Client: The target is an HTH marR-type domain-containing protein from Candidatus Thorarchaeota: MAFQLPGSALVVLRSLARSGPMSPKEITSTTKLPPRTVSSAIKRLSRLRLLRRVPDLQDMRKCLYGPNLEVAKEMVTKYGSDSMVAVQLSLILAVR

The starting nanobody, numbered sequentially along its chain, is: QVQLVESGGGSVQAGGSLRLSCAASGVTSSIVNMGWFRQAPGKQREFVAAIRIPSGSTYYADSVKGRFTITRDNAKNTMYLQMDSLKPEDTAVYYCNAILSLEDDDYAQYWGQGTQVTVSS

In silico complex, binder last:
Amino acid sequence: MAFQLPGSALVVLRSLARSGPMSPKEITSTTKLPPRTVSSAIKRLSRLRLLRRVPDLQDMRKCLYGPNLEVAKEMVTKYGSDSMVAVQLSLILAVR
Amino acid sequence: QVQLVESGGGSVQAGGSLRLSCAASGVTSSIVNMGWFRQAPGKQREFVAAIRIPSGSTYYADSVKGRFTITRDNAKNTMYLQMDSLKPEDTAVYYCNAILSLEDDDYAQYWGQGTQVTVSS
């Protein structure tokens, strides 16, 4: 009910939905958020399974983060469409 | 079944140009990254260029920056590598690669069979 994403996590997730998979450095550059804020947002979103990992072709030992839009859809259903988190995620799903 | 088919390889003199193509077929999931790698005889396979989807952001190995250009035809699942100002050290087998995003935090990676590029002095 009161559960919602922090603003920085929402900014990061929206950026990924718009641009596709990015490294933490690219997320920082694109969102203009501080690096520590980006790191915290990635951790939060990862715990919620709202991110997926994709290999970085430039360096296969590193990963890119992309949005997990299927989990976002599942969360909208789980929390109900008028919950705060569902409203946030519905806006992300609409970026397309 | 996903298949990547390269074409456009061949022999050219130094300073010349070639254009490689990579056509993806059988794609039922979203392609999120496509790229080119190359492998010269006796060397490890190395990254050449990549393009991210949907942003269209491009990335190049330092050795090819300013000479190679990667592009993608959005209407087709086809990627191109324009190679200009070719040097003998660009001689290699060039491989296409694609990363597809799957359900449940999974991805699939596919490789083409390669196309030979030979640059003579």
């Amino acid at each position: 009910m009161a559960f919602q994403l922090p603003g920085s996590a929402l900014v990061v997730l929206r950026s990924l939905a718009r641009s596709g998979p990015m490294s933490p450095k690219e997320i920082t550059s694109t969102t203009k958020l501080p690096p520590r804020t980006v790191s915290s947002a990635i951790k939060r979103l990862s715990r919620l399974r709202l991110l997926r990992r994709v290999p970085d072709l430039q360096d296969m030992r590193k990963c890119l983060y992309g949005p997990n839009l299927e989990v976002a859809k599942e969360m909208v259903t789980k929390y109900g469409s008028d919950s705060m988190v569902a409203v946030q995620l519905s806006l992300i799903l609409a970026v397309r | 079944q996903v298949q990547l088919v390269e074409s456009g390889g061949g022999s050219v003199q130094a300073g010349g140009s070639l254009r490689l193509s990579c056509a993806a077929s059988g794609v039922t999931s979203s392609i999120v990254n496509m790229g080119w790698f190359r492998q010269a005889p006796g060397k490890q396979r190395e990254f050449v260029a990549a393009i991210r989807i949907p942003s269209g952001s491009t990335y190049y190995a330092d050795s090819v920056k300013g000479r190679f250009t990667i592009t993608r035809d959005n209407a087709k699942n086809t990627m191109y590598l324009q190679m200009d100002s070719l040097k003998p050290e660009d001689t290699a087998v060039y491989y296409c690669n694609a990363i597809l995003s799957l359900e449940d935090d999974d991805y699939a990676q596919y490789w083409g069979q390669g196309t030979q590029v030979t640059v003579s002095s």

Consultant: Nothing here is measured; every structure and effect on binding is a model's prediction.

Client: True or false: lysine in place of the binder's Tyr59 would outperform the starting design.

Consultant: False, it is predicted to underperform. Tyr59, in CDR2, hydrogen-bonds to target Glu26 and rests against target Gln58. Lysine could in principle pair with that glutamate, but no reliable binding arrangement emerges, suggesting that charge cannot replace the ring and hydroxyl. The starting design remains the baseline.

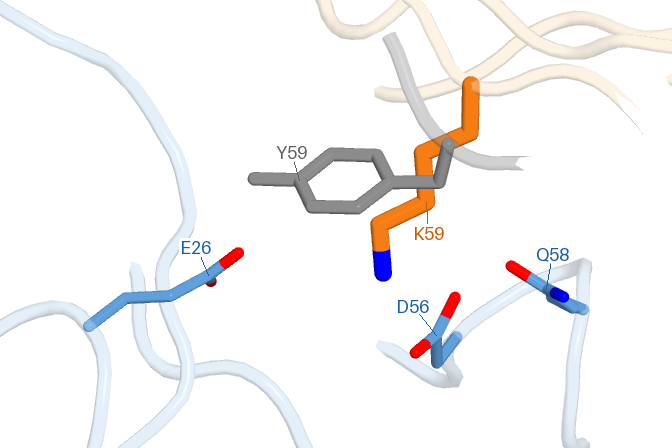
Lysine in place of Tyr59 near target Glu26, Asp56 and Gln58, with the old side chain gray, the new orange and target residues blue. Throughout, dashed lines are the polar contacts of just the one model drawn; the text goes by what most predictions agree on, which may be fewer bonds.

Client: Do glycine in place of Ser55 and aspartate in place of Gln109 favour binding or disfavour it?

Consultant: They strongly disfavour it in the model. Ser55 in CDR2 lies against target Ser19, their backbones hydrogen-bonded, while Gln109 in CDR3 grazes target Leu57 and Met60. This design cannot be placed with confidence. Glycine may loosen the loop, or aspartate may dislike its nonpolar neighbours; neither swap can be singled out.

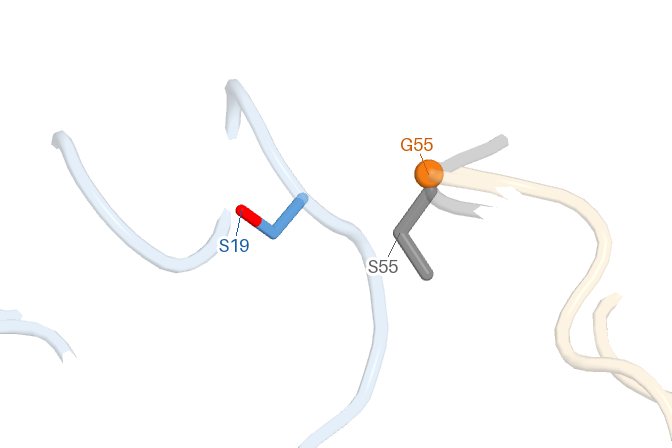
Glycine in place of Ser55 near target Ser19, overlaid on the baseline's pose.

Client: Is binding enhanced by asparagine in place of Ile53?

Consultant: Yes, predicted binding is enhanced, and this becomes the baseline. This CDR2 position skims target Gly20 and Pro21, and now Ser19 too. Elsewhere, binder Asn33 gains a hydrogen bond to the target's Pro55 backbone, while binder Ser101 loses one to target Arg52. A polar residue may suit this rim, but the contacts offer no clear explanation.

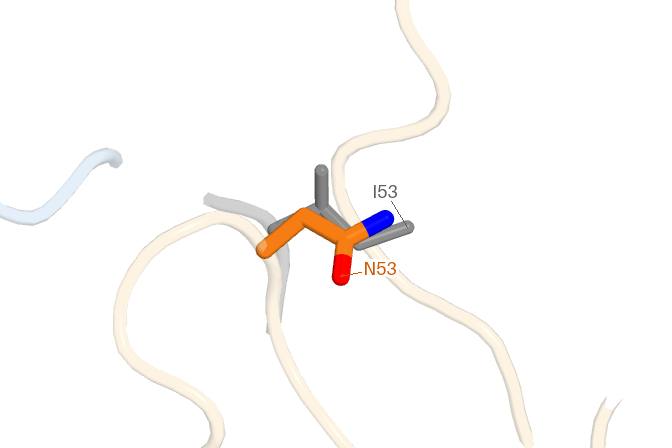
Asparagine in place of Ile53, with no target residue close enough to draw.

Client: How do isoleucine in place of Ser101 and glycine in place of Asp106 look for binding?

Consultant: Promising: modelled binding improves, and both CDR3 swaps are kept. Serine only brushes target Arg52, whereas isoleucine packs against it, plausibly using arginine's hydrocarbon stem. Position 106 keeps its backbone hydrogen bond to that arginine, which needs no side chain. Either swap could be responsible.

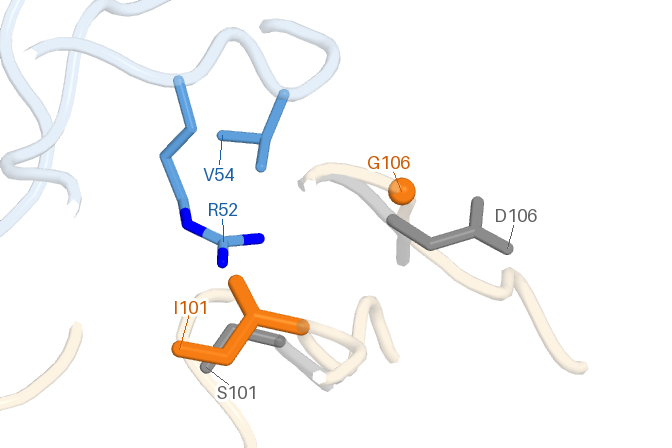
Isoleucine in place of Ser101 and glycine in place of Asp106, near target Arg52 and Val54.

Client: With isoleucine in place of Pro54, would binding suffer?

Consultant: Yes, it is expected to suffer badly. In CDR2, proline sits against target Ser19; isoleucine meets target Gly20 instead. Binder Ser55 loses its backbone bond to Ser19, binder Arg52 its bond to the target's Pro21 backbone, and binder Phe37 its contact with target Met60. A new salt bridge from binder Asp105 to target Arg52 does not compensate. Proline's rigidity probably holds the loop in register.

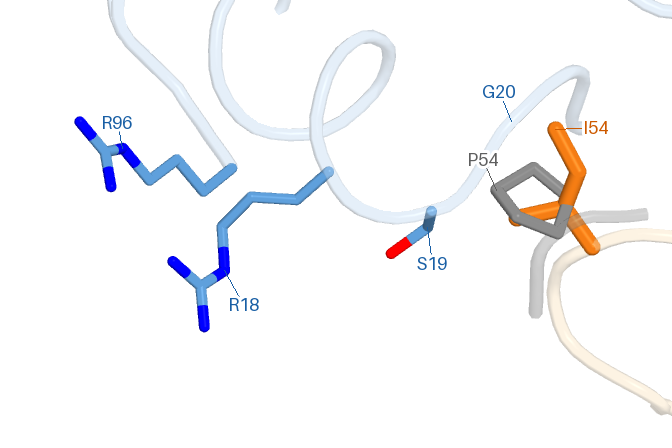
Isoleucine in place of Pro54, near target Arg18, Ser19, Gly20 and Arg96.

Client: Assess whether valine in place of Ile99 and glycine in place of Asp104 damage binding.

Consultant: They don't; computed binding improves, and both CDR3 swaps join the baseline. Isoleucine touches target Val54, Pro55 and Leu57, valine only Pro55. However, where Asp104 has no lasting contact, glycine's backbone hydrogen-bonds to target Arg52 and Asn68. Binder Asp105 gives up its links to target Arg49 and Asn68. Glycine may let the backbone approach more closely, though its contribution isn't isolated.

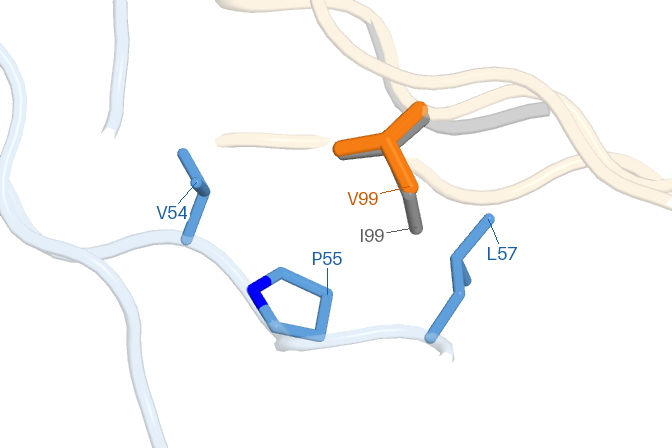
Valine in place of Ile99, near target Val54, Pro55 and Leu57.

Client: True or false: asparagine in place of Ser57 would outperform the baseline.

Consultant: False, the two are predicted to tie. Neither residue at this CDR2 position engages the target consistently, which probably explains the indifference. Serine stays.

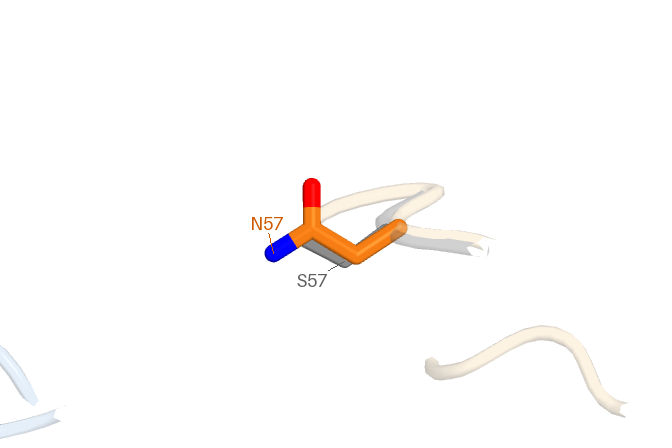
Asparagine in place of Ser57, with no target residue close enough to draw.

Client: Do tryptophan in place of Tyr59 and glycine in place of Asp105 favour binding or disfavour it?

Consultant: They heavily disfavour predicted binding, leaving no trustworthy pose. Asp105 in CDR3 only skims target Arg52, Arg53 and Asn68, so suspicion falls on tryptophan, which is bulkier than tyrosine and lacks its hydroxyl for target Glu26. Added flexibility from glycine could also contribute.

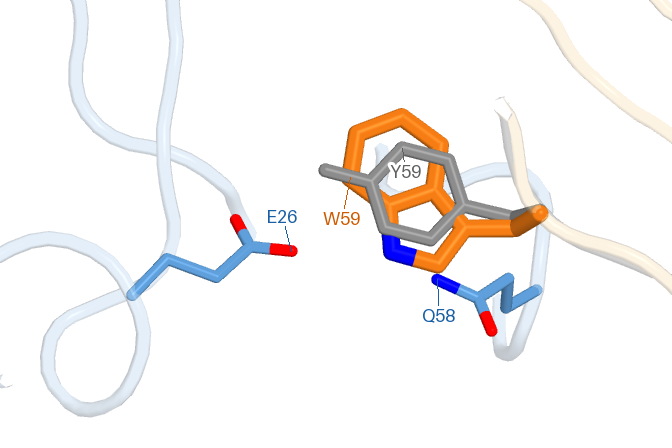
Tryptophan in place of Tyr59 near target Glu26 and Gln58, overlaid on the baseline's pose.

Client: Is binding enhanced by serine in place of Asn33 and methionine in place of Gln109?

Consultant: Yes, enhanced in the model, and both carry forward. In CDR1, the smaller serine eases off target Leu57, while binder Val99 gains packing there. In CDR3, methionine lies against target Pro55 and Met60 just as glutamine does, but may better match their nonpolar surfaces. The credit cannot be divided.

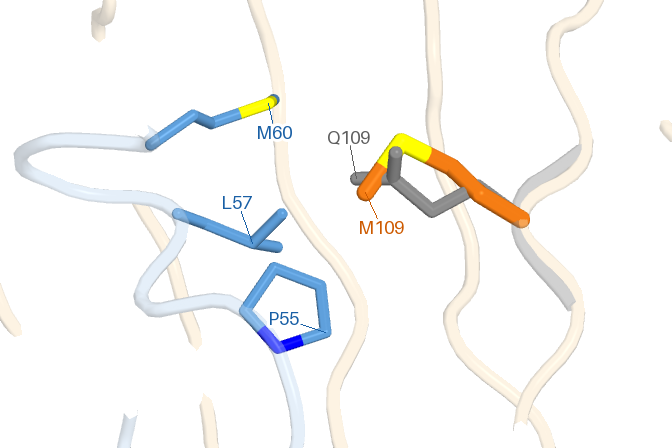
Methionine in place of Gln109, near target Pro55, Leu57 and Met60.

Client: How do isoleucine in place of Pro54 and proline in place of Asp105 look?

Consultant: Poor; predicted binding deteriorates. Isoleucine reaches target Gly20 as well as Ser19, but binder Ser55 loses its backbone bond and packing with Ser19. Position 105 stays peripheral, and binder Gly104 loses its bond to target Asn68. Disturbance of CDR2 seems the likelier cause.

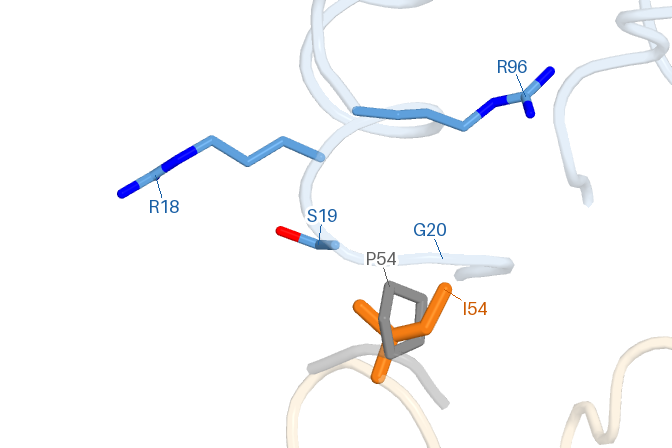
Isoleucine in place of Pro54, near target Arg18, Ser19, Gly20 and Arg96.

Client: With only proline in place of Asp105, would binding suffer?

Consultant: No, it is expected to hold steady. Like aspartate, proline just brushes target Arg52, Arg53 and Asn68. Binder Gly104 again loses its bond to Asn68, apparently harmlessly, which points to isoleucine as the previous design's problem. The baseline is unchanged.

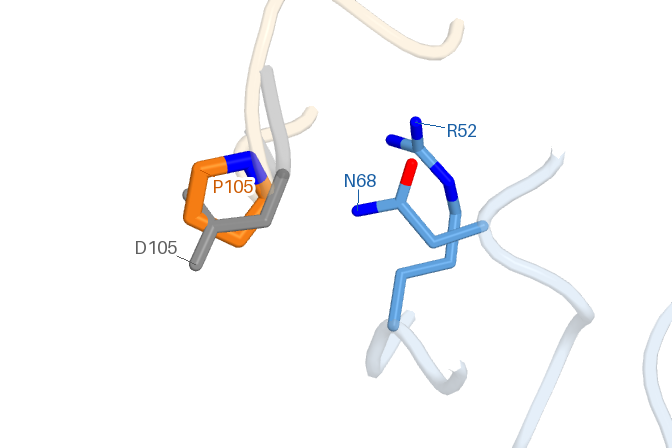
Proline in place of Asp105, near target Arg52 and Asn68.

Client: Assess whether isoleucine in place of Pro54, alone on this baseline, damages binding.

Consultant: It does; modelled binding suffers greatly. Isoleucine adds contact with target Gly20, but binder Ser55 again parts from target Ser19. Extra side-chain packing seems a poor trade for that backbone pairing.

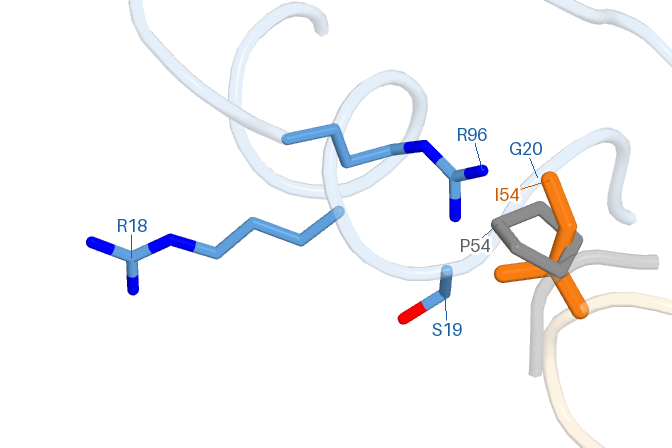
Isoleucine in place of Pro54, near target Arg18, Ser19, Gly20 and Arg96.

Client: True or false: isoleucine in place of Pro54 with proline in place of Glu103 would outperform the baseline.

Consultant: False, it is predicted to underperform. Position 103 in CDR3 hardly meets target Glu70 with either residue. Binder Ser55 loses its hold on target Ser19, and binder Gly104 its bond to target Asn68. The contacts don't explain why the drop is smaller than with isoleucine alone.

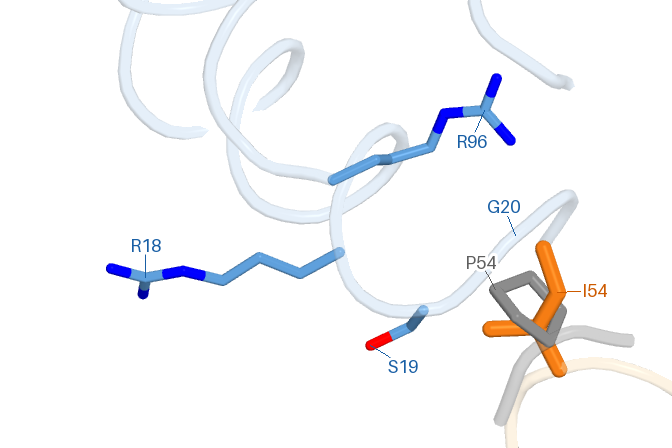
Isoleucine in place of Pro54, near target Arg18, Ser19, Gly20 and Arg96.

Client: Do asparagine in place of Ser30 and serine in place of Leu100 favour binding or disfavour it?

Consultant: Neither, it seems from the prediction, so they aren't kept. These positions, in CDR1 and CDR3 respectively, lack persistent target contact before and after. Target Asn68 simply trades a hydrogen bond with binder Gly104 for one with binder Asp105.

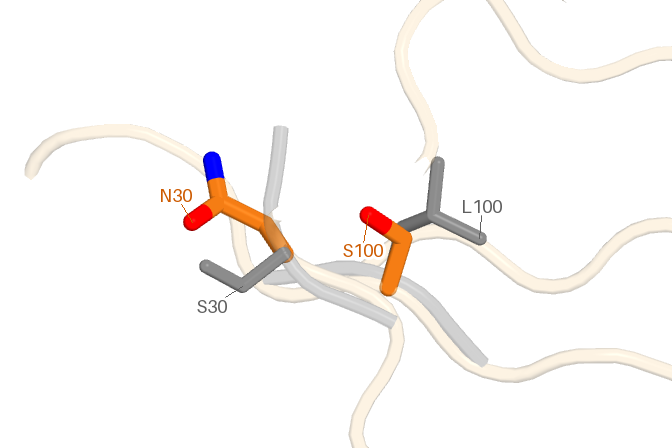
Asparagine in place of Ser30 and serine in place of Leu100, with no target residue close enough to draw.

Client: Is binding enhanced by prolines in place of Glu103 and Asp105?

Consultant: No, computed binding is essentially unaltered, and the baseline stands. Both positions keep their glancing contacts, while binder Gly104 loses its bond to target Asn68. These acidic side chains appear dispensable.

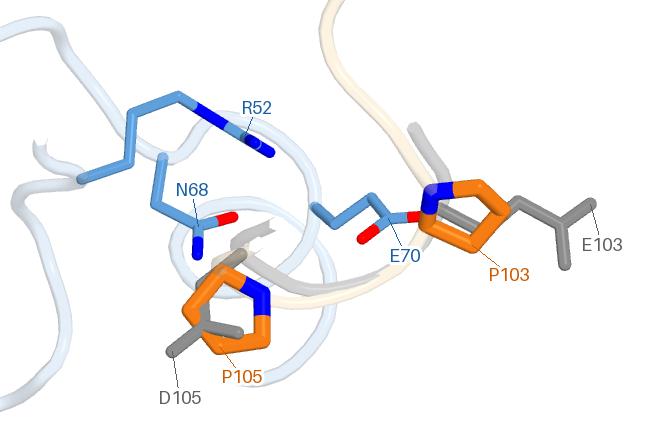
Prolines in place of Glu103 and Asp105, near target Arg52, Asn68 and Glu70.

Client: How does threonine in place of Asn53 look?

Consultant: Unremarkable, with predicted binding unchanged. Threonine grazes target Ser19, Gly20 and Pro21 as asparagine does, so either small polar residue seems acceptable. Asparagine stays.

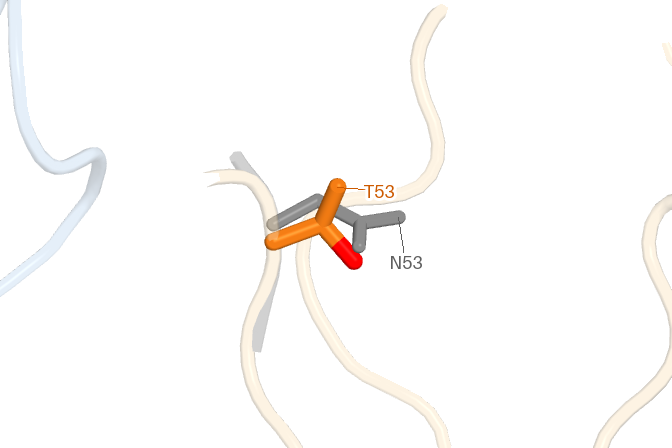
Threonine in place of Asn53, with no target residue close enough to draw.

Client: With glycine in place of the binder's Arg52 and phenylalanine in place of Tyr59, would binding suffer?

Consultant: Yes, severely, according to the model, which finds no dependable pose. This CDR2 arginine forms salt bridges with target Glu26 and Asp56, bonds to the target's Pro21 backbone and leans on its Leu64. Glycine removes that side chain, and phenylalanine lacks tyrosine's hydroxyl. Together they probably leave Glu26 without partners, though their separate costs are unknown.

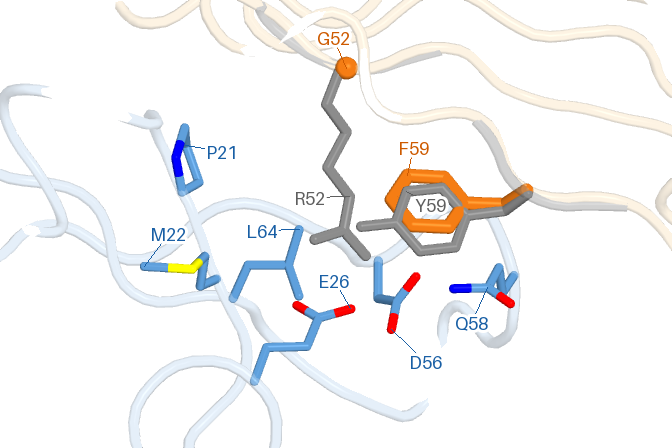
Glycine in place of binder Arg52 and phenylalanine in place of Tyr59, overlaid on the baseline's pose near target Pro21, Met22, Glu26, Asp56, Gln58 and Leu64.

Client: Assess whether leucine in place of Asn53 and histidine in place of Pro54 damage binding.

Consultant: They do; predicted binding suffers. Leucine loses asparagine's light contacts. Histidine hydrogen-bonds to the target backbone at Arg18 and Gly20 and packs against Ser19 and Gly20. Yet binder Ser55 separates from Ser19, and binder Gly104 loses its bond to target Asn68. The Ser55 backbone bond disappears whenever Pro54 is replaced, suggesting a shared cause, although leucine may contribute here.

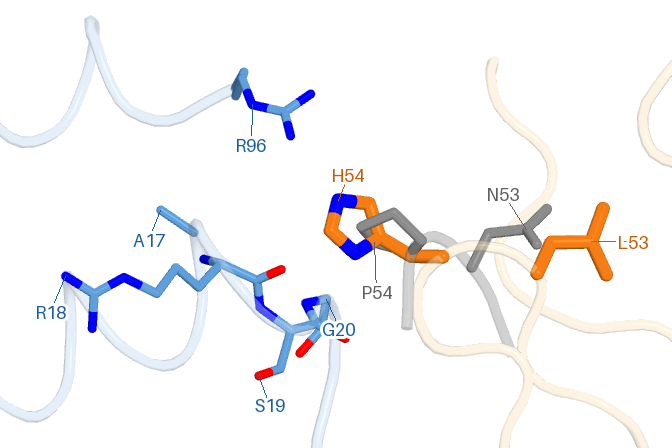
Leucine in place of Asn53 and histidine in place of Pro54, near target Ala17, Arg18, Ser19, Gly20 and Arg96.

Client: True or false: tyrosine in place of Ser33 with lysine in place of Tyr59 would outperform the baseline.

Consultant: False, it is expected to fall far short. Where serine only brushes target Leu57, tyrosine hydrogen-bonds to target Asp56 and the Leu57 backbone, packing against both residues and Leu64. Lysine forms a salt bridge with target Glu26 but gives up the packing on target Gln58. Meanwhile, binder Arg52 loses Asp56 and Leu64, so the new tyrosine may be crowding it out. Either swap could do harm.

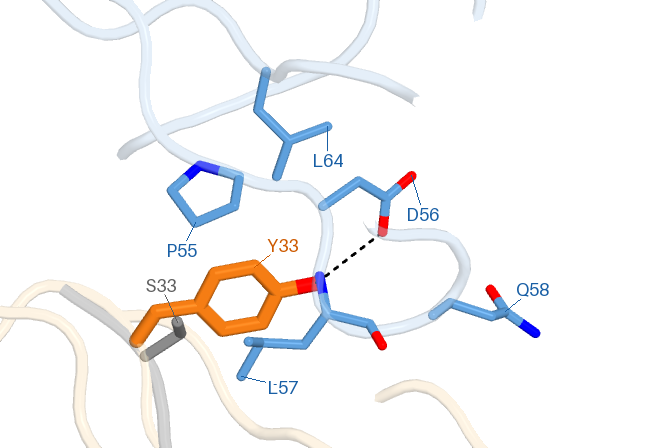
Tyrosine in place of Ser33, near target Pro55, Asp56, Leu57, Gln58 and Leu64.

Client: Which design is best overall?

Consultant: The current baseline, predicted to bind far better than the start: QVQLVESGGGSVQAGGSLRLSCAASGVTSSIVSMGWFRQAPGKQREFVAAIRNPSGSTYYADSVKGRFTITRDNAKNTMYLQMDSLKPEDTAVYYCNAVLILEGDGYAMYWGQGTQVTVSS

It carries Ser33, Asn53, Val99, Ile101, Gly104, Gly106 and Met109.

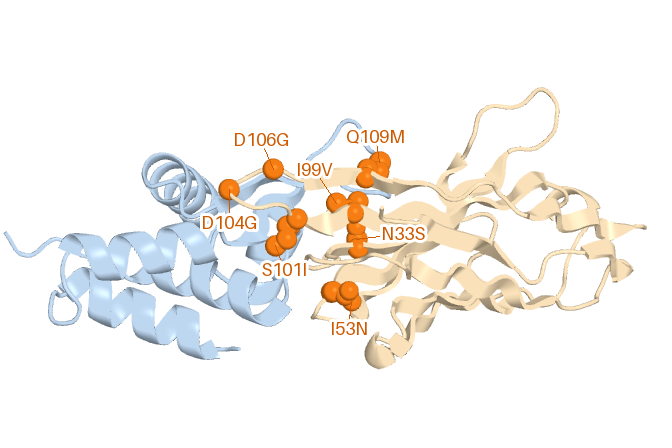
The final complex, with the target pale blue, the binder pale orange and side chains that differ from the start as orange spheres.

Client: What does this target want from a binder?

Consultant: In CDR2, the predictions favour a positively charged Arg52 spanning target Glu26 and Asp56, Tyr59 offering a hydroxyl to Glu26 and a ring to target Gln58, and Pro54 beside Ser55, whose backbone pairs with target Ser19.

They favour nonpolar cover for the target's Val54, Pro55, Leu57 and Met60. The binder supplies it through Val32, Ala50, Val99, Tyr107 and Met109, along with framework Phe37, Phe47 and Trp111. Around target Arg52, they favour hydrophobic packing from binder Ile101 and backbone hydrogen bonds from Leu102, Gly104 and Gly106. A small polar residue suits binder position 53 and probably 33, while 30, 57, 100, 103 and 105 tolerate some change.

They argue against replacing binder Pro54 or Tyr59 and, less certainly, against removing its Arg52 or Ser55, adding bulk at 33 or putting negative charge at 109. New contacts are not expected to pay when they displace those CDR2 already makes.